# Reading a helical minibinder against a bacterial transcriptional regulator, edit by edit

The target is a winged helix-turn-helix transcriptional regulator from bacteria, a member of a broad class of DNA-binding proteins. The binder is a 90-residue minibinder built from three helices.

Target sequence: MRTEEVFKALADPNRRKILKLLKQGSLAAGEIAKAFPITKGSLSHHFNVLKAADLIRPERRGQSIVYSLNTTVFEDVAALFMDLFQAEEKKGGINEAPQEEPARDSADGRRVRRRGGDGP

Starting binder sequence: QNSRAAELLRLFRRFMRRMVRKYQELEERGGPLSVSIQIDFIDAFADVLDRFIAALQSGEGESIERIEEELAEYTDEAFERILEEAEREQ

Folding the sequences together gives this model.
């Protein structure tokens, strides 16, 4: 998986909206363009970034390009996020610093008068 | 000073872990998640990251408590929609 390209591709809300539009099936570039108030050049750049990350696949149908999700890659992307952020699940026996549990009221979850790791 | 950035990072990590736990809970309940649900989680992860980056870049000191409230509201709404869609797919 092209991790750097994937993070770059997902960093833009317009590209994430393109992916969400494609959840229902493939769409031609012109159909996707109707959802965005941006130039065709800007939209083409978004397609190129998504293709470089291998998140979408182009298919020529006559004079049109039709895009679809590369579904296998999304399983890998989800697994990557799970791996990056489950470090707190931890190896059990290692002295992982206990995390504050999310507060039922939000203010409590930020009170860090506890110990450990409050930054400098 | 780095204390604001460290506190924002702790907040960001906490919400990312909440999302990971929700993903795991759905898999435990219904088996492997569809690509549609995976994309919704990926979008939520990325949006939380965007909010973290914006908070770091603002520098004006929007209160961390306010940022936390907005993240909680956003993620709760996102999880509710994802859960409803996952139930309809079962």
């Amino acid at each position: 998986m092209r991790t750097e390209e994937v993070f770059k591709a997902l960093a833009d809300p317009n590209r994430r909206k393109i992916l969400k539009l494609l959840k229902q099936g493939s769409l031609a570039a012109g159909e996707i363009a109707k959802a965005f108030p941006i130039t065709k050049g800007s939209l083409s750049h978004h397609f190129n970034v998504l293709k470089a990350a291998d998140l979408i696949r182009p298919e020529r149908r006559g004079q049109s390009i039709v895009y679809s999700l590369n579904t296998t890659v999304f399983e890998d992307v989800a697994a990557l996020f799970m791996d990056l952020f489950q470090a707190e699940e931890k190896k059990g026996g290692i002295n992982e610093a206990p995390q504050e549990e999310p507060a039922r009221d939000s203010a409590d979850g930020r009170r860090v008068r506890r110990r450990g790791g409050d930054g400098p | 000073q780095n204390s604001r950035a460290a506190e924002l990072l702790r907040l960001f990590r906490r919400f990312m872990r909440r999302m990971v736990r929700k993903y795991q809970e759905l898999e435990e309940r219904g088996g492997p998640l569809s690509v549609s649900i995976q994309i919704d989680f990926i979008d939520a992860f990325a949006d939380v990251l965007d909010r973290f980056i914006a908070a770091l870049q603002s520098g004006e000191g929007e209160s961390i408590e306010r940022i936390e409230e907005e993240l909680a509201e956003y993620t709760d709404e996102a999880f509710e929609r994802i859960l409803e869609e996952a139930e309809r797919e079962q």

Every structure, contact and binding effect below is computed rather than measured, and any of them could be mistaken.

## The site

The binder lays its first two helices against a mostly helical surface of the target. Three regions are worth keeping in mind.

The first is greasy: the target's Leu10, Phe74, Val77, Ala78, Phe81, Met82 and Phe85. In the starting model, the binder's Phe12, Met16, Val20 and Tyr23 on helix 1 reach this region, along with Val35, Ile42 and Phe45 on helix 2. The second is basic: the target's Arg16, Lys20 and Lys23, which form salt bridges with the binder's Asp40, Asp43 and Asp50. Between the two sits the binder's Ile39, touching the target's Lys23, Leu69 and Phe74. The third is a more polar edge, where the binder's Arg13 pairs with the target's Glu88 and the binder's Gln24 hydrogen-bonds to the target's Gln86.

Each variant below is compared with the parent sequence, meaning the best design so far. Edits are carried forward only when predicted binding improves; otherwise the next variant starts from the same parent.

## Glutamate in place of Tyr23

Glutamate in place of Tyr23, on helix 1, appears detrimental to binding in the predictions. The parent's tyrosine rests against the target's Ala78 and Met82. Glutamate keeps only the Met82 contact, and the modelled pose moves. A likely reason is that a charged, non-aromatic side chain is a poor substitute for a broad ring on a greasy surface.

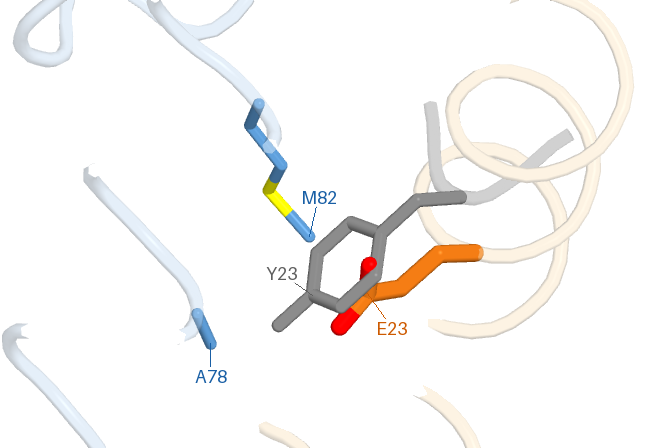
Glutamate in place of the binder's Tyr23, with the old side chain gray, the new one orange, and the target's Ala78 and Met82 blue. Each close-up shows one of several predicted models, with close polar atoms joined by dashes; the discussion ignores those that don't recur across predictions.

## Arginine in place of Gln24, tyrosine in place of Phe45, glutamine in place of Glu85

Together, arginine in place of Gln24, tyrosine in place of Phe45 and glutamine in place of Glu85 are predicted to make binding weaker. Yet Arg24 still touches the target's Met82 and hydrogen-bonds to its Gln86, and Tyr45 still meets the target's Phe81. Only a marginal contact between Glu85, on helix 3, and the target's Lys23 disappears. The contacts do not really explain the result, and no single edit can be blamed.

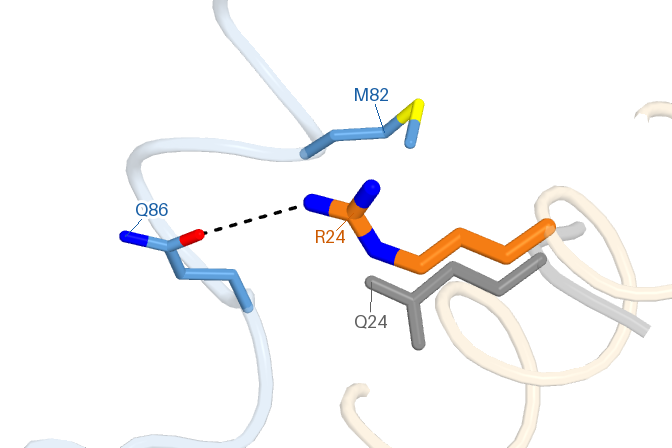
Arginine in place of the binder's Gln24, near the target's Met82 and Gln86.

## Isoleucine in place of Ala46, aspartate in place of Glu68, arginine in place of Glu69

On the binder, isoleucine in place of Ala46, aspartate in place of Glu68 and arginine in place of Glu69 leave predicted binding flat versus the parent sequence. Ala46, on helix 2, touches the target's Arg16; Ile46 keeps that contact and adds Leu10. The two helix 3 positions have no lasting contact with the target before or after. The extra greasy contact brings no visible gain in this combination, so the parent stays as it was.

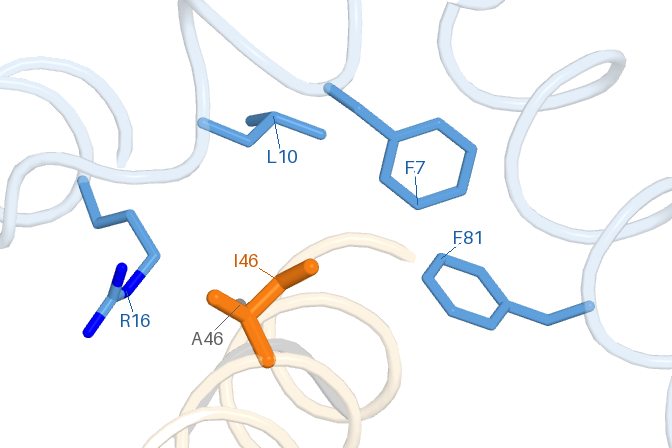
Isoleucine in place of the binder's Ala46, with the target's Phe7, Leu10, Arg16 and Phe81.

## Histidine in place of Ala6, methionine in place of Val20, tryptophan in place of Gln24

Histidine in place of Ala6, methionine in place of Val20 and tryptophan in place of Gln24 are, as a set, likely to be strongly detrimental to binding the target, relative to the parent sequence. Met20 holds the target's Met82 and Phe85 and adds Phe81. Trp24, however, gives up the hydrogen bond to the target's Gln86 and keeps only a marginal touch on Met82. Residue 6 makes no steady contact either way. Tryptophan's size and lost polar contact may contribute, but the set cannot be pulled apart.

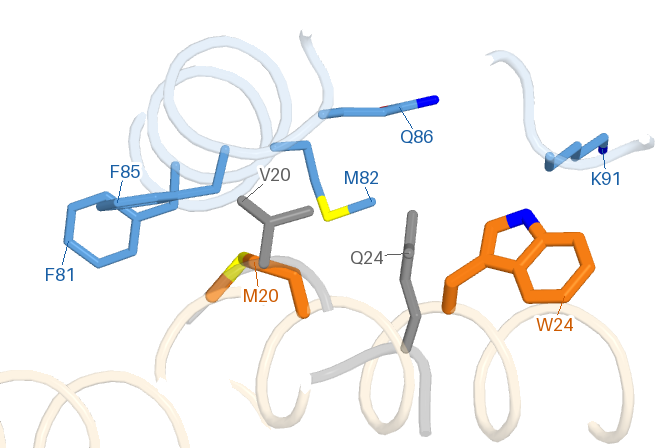
Methionine in place of the binder's Val20 and tryptophan in place of Gln24, near the target's Phe81, Met82, Phe85 and Gln86.

## Arginine in place of Asp43

Arginine in place of Asp43 appears highly detrimental to binding, according to the model. Asp43, on helix 2, forms salt bridges with the target's Arg16 and Lys20. The variant's pose is too uncertain for its new contacts to be read. Charge offers a probable reason: the edit puts a positive side chain where the target is already positive.

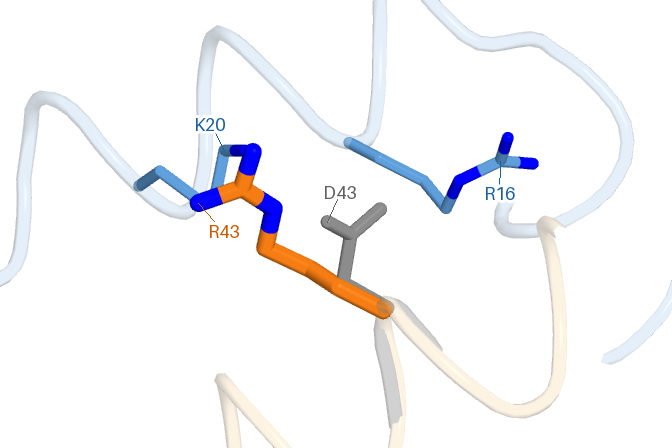
Arginine in place of the binder's Asp43, laid onto the earlier design's pose, with the target's Arg16 and Lys20.

## Threonine in place of Arg17, tyrosine in place of Ile39, tryptophan in place of Ile42

Threonine in place of Arg17, tyrosine in place of Ile39 and tryptophan in place of Ile42 are together predicted to make binding much weaker. In the parent, Arg17 lies along the target's Glu88, Ile39 meets Lys23, Leu69 and Phe74, and Ile42 meets Leu10, Val77 and Phe81. The variant has no dependable pose. Two bulky rings may be too large for places that held isoleucines, though the three edits cannot be separated.

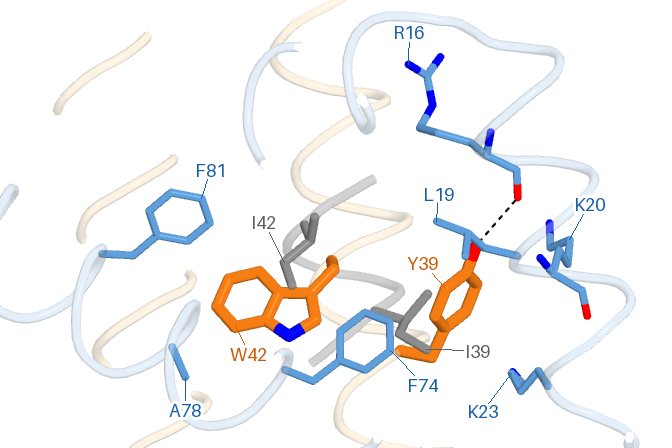
Tyrosine in place of the binder's Ile39 and tryptophan in place of Ile42, with target residues including Leu19, Lys23, Phe74 and Phe81.

## Alanine in place of Met16, alanine in place of Gln38, aspartate in place of Glu68

With alanine in place of Met16, alanine in place of Gln38 and aspartate in place of Glu68 on the binder, predicted binding is far down versus the parent sequence. Ala16 still reaches the target's Phe85. Gln38 touches the target's Glu75 and Ala78, whereas Ala38 loses Glu75 and has only glancing contact with Phe74 and Ala78. Residue 68 stays clear of the target. The shorter side chains probably fill the interface less well, but their shares of the loss are unknown.

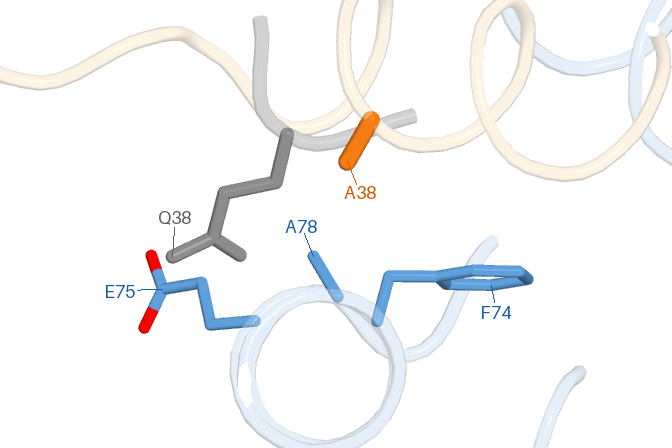
Alanine in place of the binder's Gln38, with the target's Phe74, Glu75 and Ala78.

## Tryptophan in place of Ile39

Tryptophan in place of Ile39 is likely, relative to the parent sequence, to be severely detrimental to binding the target. This edit stands alone, so the predicted loss belongs to position 39. The isoleucine's contacts with the target's Lys23, Leu69 and Phe74 have no readable replacement, because the new pose is unreliable. Tryptophan is probably too big for this spot.

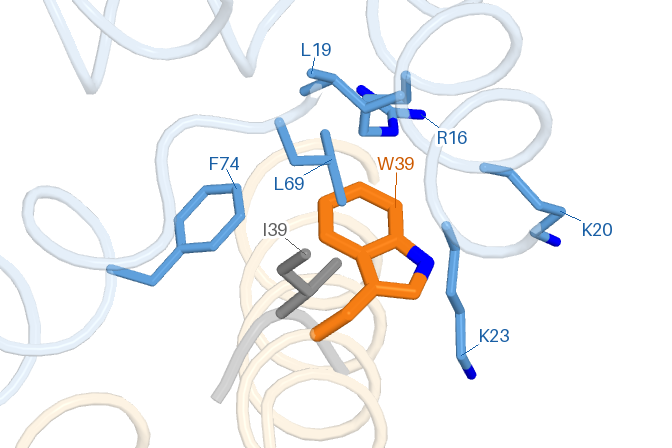
Tryptophan in place of the binder's Ile39, with target residues including Leu19, Lys23, Leu69 and Phe74.

## Histidine in place of Ile39

Histidine in place of Ile39 appears strongly detrimental to binding in the computed comparison. Again the edit is alone, and again the model gives no trustworthy pose to compare with the isoleucine's contacts. Histidine is closer to isoleucine in size than tryptophan is, but it is polar, which may suit the target's Leu69 and Phe74 poorly.

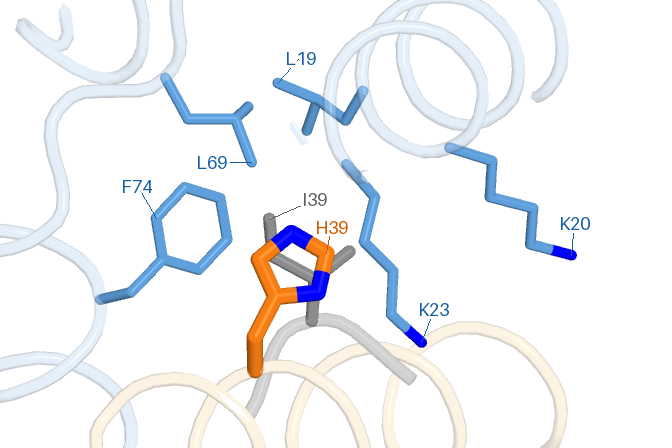
Histidine in place of the binder's Ile39, with the target's Leu19, Lys20, Lys23, Leu69 and Phe74.

## Methionine in place of Ala46

Methionine in place of Ala46 is predicted to make binding stronger. The alanine touches only the target's Arg16. Met46 keeps that contact and adds Leu10, Ala11 and Phe81. The likely reason is that a longer hydrophobic side chain covers more of this greasy patch. The edit is alone, so the predicted gain is its own, and Met46 is carried into the new parent sequence.

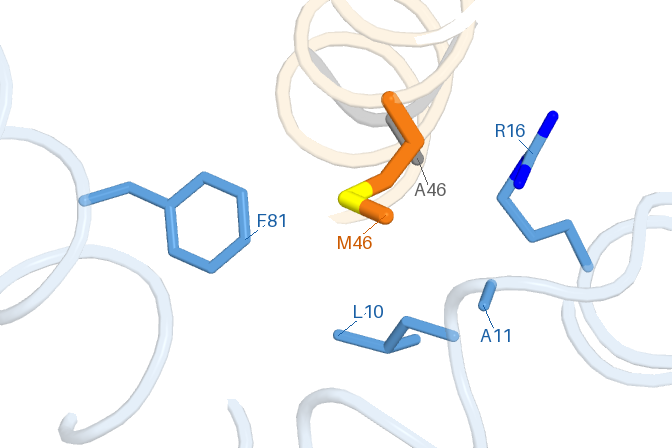
Methionine in place of the binder's Ala46, with the target's Leu10, Ala11, Arg16 and Phe81.

## Alanine in place of Met16, histidine in place of Tyr23, tyrosine in place of Ser36, tyrosine in place of Gln38

On the binder, alanine in place of Met16, histidine in place of Tyr23, tyrosine in place of Ser36 and tyrosine in place of Gln38 put predicted binding far down versus the parent sequence. Tyr36 gains contacts with the target's Leu69, Thr71 and Phe74, including a hydrogen bond to Thr71. Tyr38 trades Glu75 for Val77 and Phe81. Meanwhile His23 keeps only a faint hold on Ala78 and Met82, and the pose shifts. New contacts evidently do not guarantee a better prediction, and the cause within this set stays open.

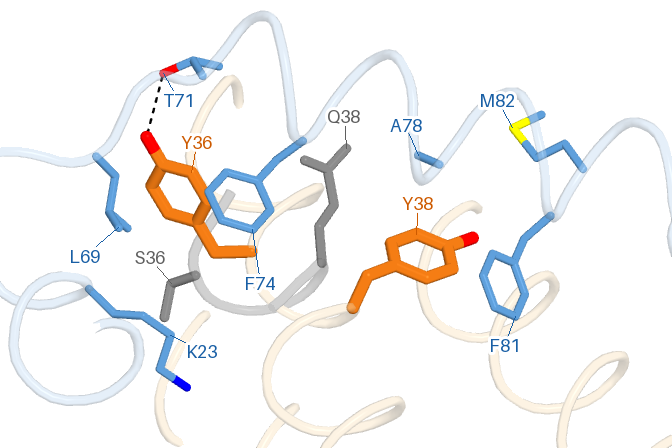
Tyrosines in place of the binder's Ser36 and Gln38, with target residues including Lys23, Leu69, Thr71, Phe74 and Phe81.

## Valine in place of Tyr23

Valine in place of Tyr23 is likely, relative to the parent sequence, to be detrimental to binding the target. Val23 retains the target's Met82 but loses Ala78, and the binder's Phe45 also lets go of Met82. Valine is hydrophobic, so greasiness alone does not seem to be enough here; the ring's greater size probably matters.

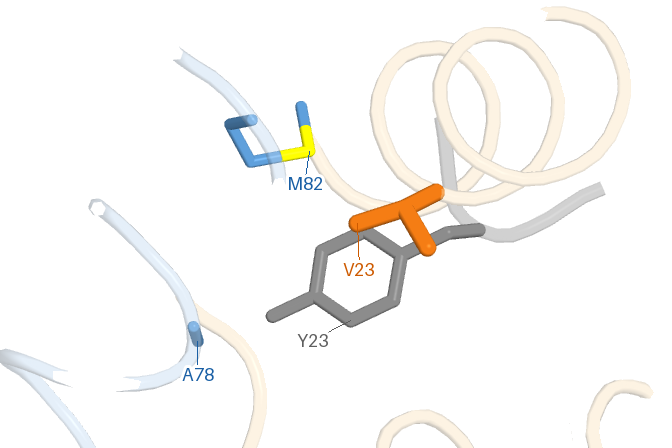
Valine in place of the binder's Tyr23, with the target's Ala78 and Met82.

## Aspartate in place of Gln38, glutamate in place of Asp40, methionine in place of Asp43

Aspartate in place of Gln38, glutamate in place of Asp40 and methionine in place of Asp43 together appear detrimental to binding, as modelled. Asp38 loses the target's Glu75, while Glu40 preserves the salt bridge to Lys23. Met43 still touches Arg16 and Lys20 and adds Leu19, but it cannot form the salt bridges that Asp43 makes. That lost charge pairing is a plausible contributor, not an isolated cause.

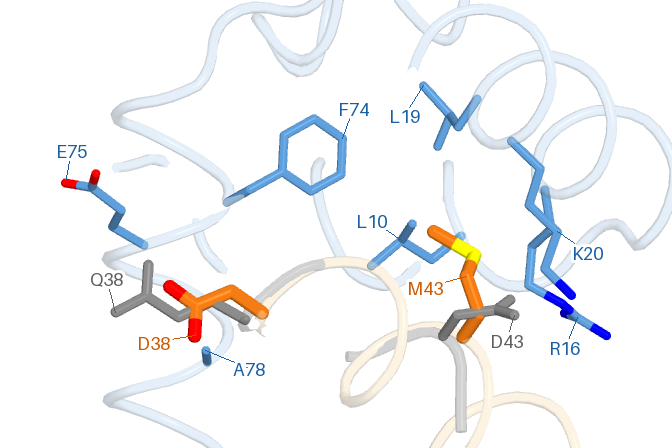
Methionine in place of the binder's Asp43 and aspartate in place of Gln38, with the old binder laid onto the new pose and target residues including Arg16, Lys20, Glu75 and Ala78.

## Methionine in place of Arg13, phenylalanine in place of Tyr23, arginine in place of Phe45, asparagine in place of Asp50

Methionine in place of Arg13, phenylalanine in place of Tyr23, arginine in place of Phe45 and asparagine in place of Asp50 are jointly predicted to make binding weaker. Met13 gains the target's Phe85, but Phe23 has no steady contact in the shifted pose. Arg45 keeps Phe81 and loses Met82 and Phe85. Asn50 swaps a salt bridge with Arg16 for a hydrogen bond to the backbone of the target's Ala11. Lost hydrophobic and charge contacts fit the decline, without singling out one edit.

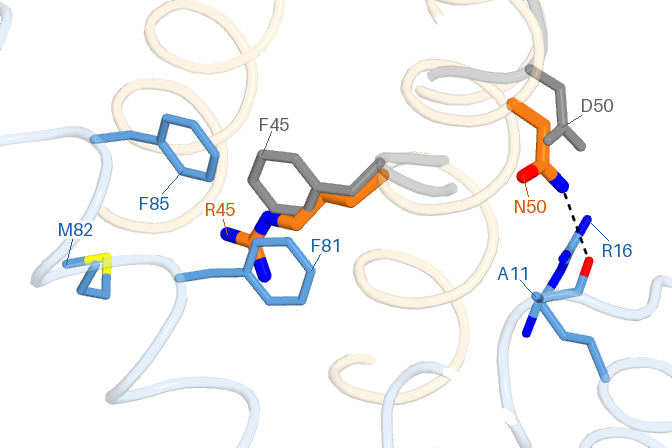
Arginine in place of the binder's Phe45 and asparagine in place of Asp50, with the target's Ala11, Arg16, Phe81, Met82 and Phe85.

## Tyrosine in place of Asp40

With tyrosine in place of Asp40 on the binder, predicted binding is far down versus the parent sequence. Tyr40 still contacts the target's Lys23 and hydrogen-bonds to it, but the salt bridge is gone. Since this edit is alone, the predicted loss is traceable to position 40. A neutral ring probably does not replace a negative charge beside a lysine.

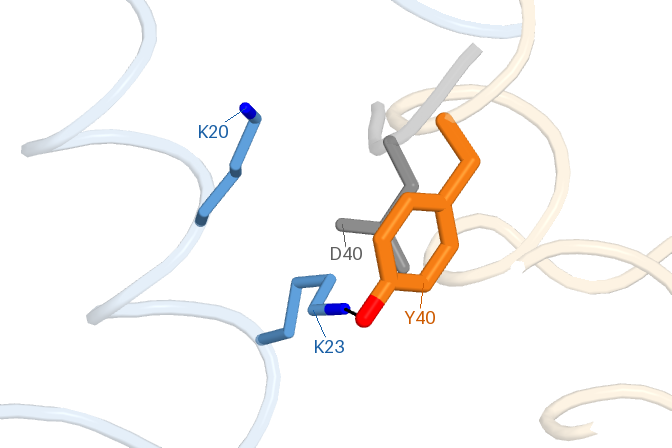
Tyrosine in place of the binder's Asp40, with the target's Lys20 and Lys23.

## Phenylalanine in place of Tyr23, alanine in place of Ile39, alanine in place of Phe45

Phenylalanine in place of Tyr23, alanine in place of Ile39 and alanine in place of Phe45 are, combined, likely to be strongly detrimental to binding the target, relative to the parent sequence. Phe23 loses the target's Ala78, Ala39 loses Leu19 and Leu69, and Ala45 loses Met82 and Phe85. The two alanines probably leave greasy surface uncovered, though how the loss divides is unknown.

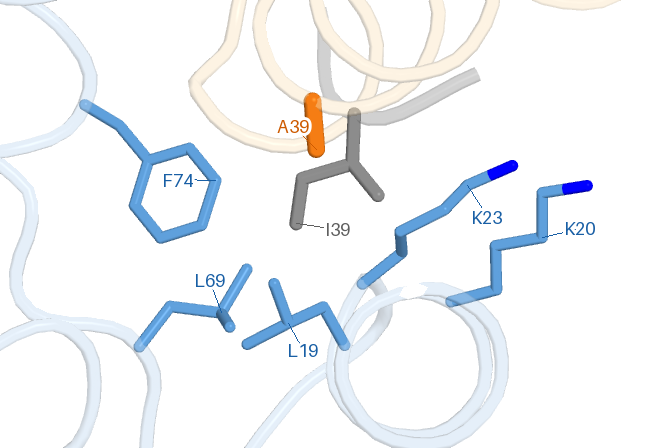
Alanine in place of the binder's Ile39, with the target's Leu19, Lys20, Lys23, Leu69 and Phe74.

## Valine in place of Arg13, alanine in place of Val20, methionine in place of Phe45

Valine in place of Arg13, alanine in place of Val20 and methionine in place of Phe45 together appear beneficial to binding in the predictions. At the edited positions, contact mostly thins: Ala20 only grazes the target's Met82, Phe85 and Gln86, and Met45 keeps Phe81 and Phe85 but drops Met82. Neighbors gain, however: the binder's Met16 reaches Phe81, Arg17 reaches Phe85 and Gln24 reaches Met82. Smaller side chains may make room for them. All three edits enter the new parent sequence, with credit shared.

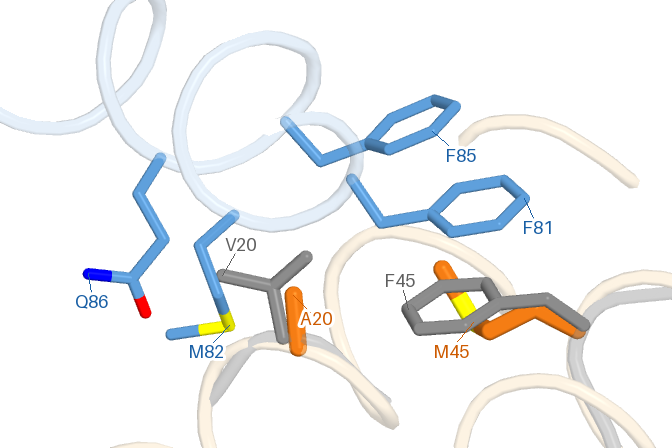
Alanine in place of the binder's Val20 and methionine in place of Phe45, with the old binder laid onto the new pose and the target's Phe81, Met82, Phe85 and Gln86.

## Arginine in place of Tyr23

Arginine in place of Tyr23 is predicted to make binding much weaker. Arg23 touches the target's Met82 but not Ala78. The neighboring contacts from Met16 to Phe81, Arg17 to Phe85 and Gln24 to Met82 also vanish. Arginine is long, so length alone does not appear to replace an aromatic ring here.

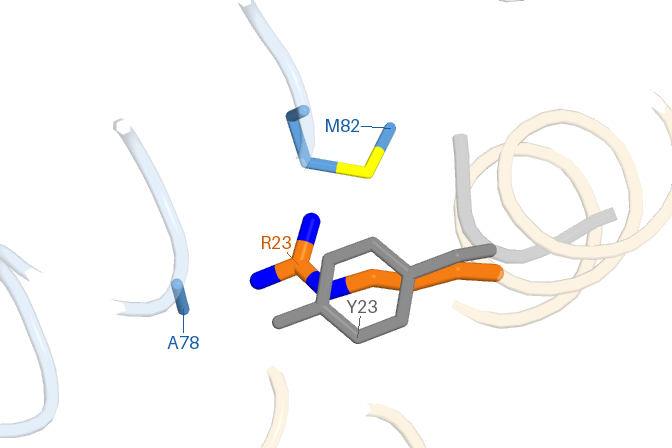
Arginine in place of the binder's Tyr23, with the target's Ala78 and Met82.

## Arginine in place of Ala6, valine in place of Ile39, glutamate in place of Asp47, threonine in place of Phe52

On the binder, arginine in place of Ala6, valine in place of Ile39, glutamate in place of Asp47 and threonine in place of Phe52 bring predicted binding up versus the parent sequence. Val39 keeps the target's Leu19, Lys20, Lys23 and Phe74 and loses Leu69, which the binder's Val35 now touches. Glu47 forms a salt bridge with Arg16, where Asp47 had only a marginal contact. Residues 6 and 52 make no steady contact with the target. The new charge pair may help, but no edit is isolated. All four are carried forward.

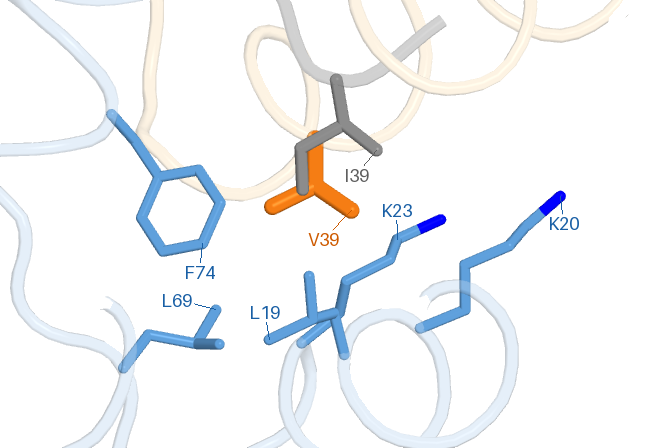
Valine in place of the binder's Ile39, with the target's Leu19, Lys20, Lys23, Leu69 and Phe74.

## The final design

This last variant is the overall best, with predicted binding far stronger than the starting design's. It differs from the start at positions 6, 13, 20, 39, 45, 46, 47 and 52, and its modelled interface is confident.

Final binder sequence: QNSRARELLRLFVRFMRRMARKYQELEERGGPLSVSIQVDFIDAMMEVLDRTIAALQSGEGESIERIEEELAEYTDEAFERILEEAEREQ

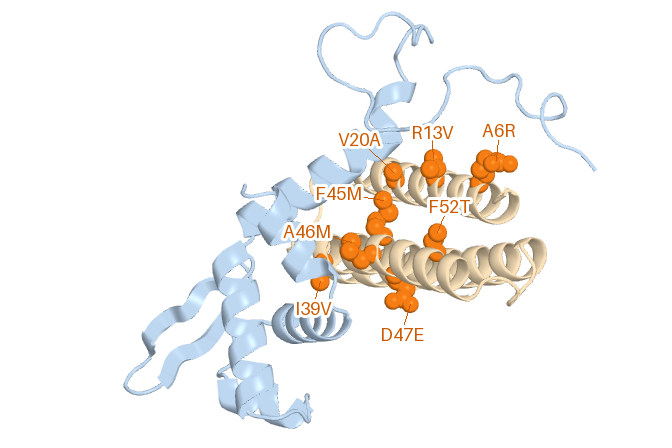
The whole final complex, with the target pale blue, the binder pale orange, and the side chains that differ from the start shown as orange spheres.

## What this target wants from a binder

The predictions favor a binder with a greasy face and an acidic flank. At position 23, they favor tyrosine against the target's Ala78 and Met82. Glutamate, valine and arginine each fare worse there alone, while phenylalanine and histidine appear only in losing combinations.

Position 39 wants a mid-sized, branched hydrophobic side chain near the target's Lys23 and Phe74. Isoleucine serves, and valine belongs to a winning set. Tryptophan and histidine are each predicted to be very costly alone; tyrosine and alanine also sit in losing sets.

At position 46, methionine is the clearest predicted gain, reaching the target's Leu10 while keeping Arg16. Isoleucine, tested with two other edits, is predicted to be neutral. Methionine at 45 and alanine at 20 look acceptable near Phe81 and Phe85, but they improved the prediction only together with valine at 13. Larger is not always better: methionine at 20 falls in a losing set.

Facing the target's Arg16, Lys20 and Lys23, the predictions favor acids at positions 40, 43, 47 and 50. The evidence is firmest at 40 and 43, where tyrosine and arginine, respectively, are predicted to be strongly unfavorable alone. Support at 47 and 50 comes only from combinations.

Gln38 and Met16 are best left alone for now, since every set that changes them loses in the predictions, though none isolates them. Above all, the predictions favor avoiding positive charge at position 43, oversized rings at 39, and the assumption that more contacts must mean better predicted binding.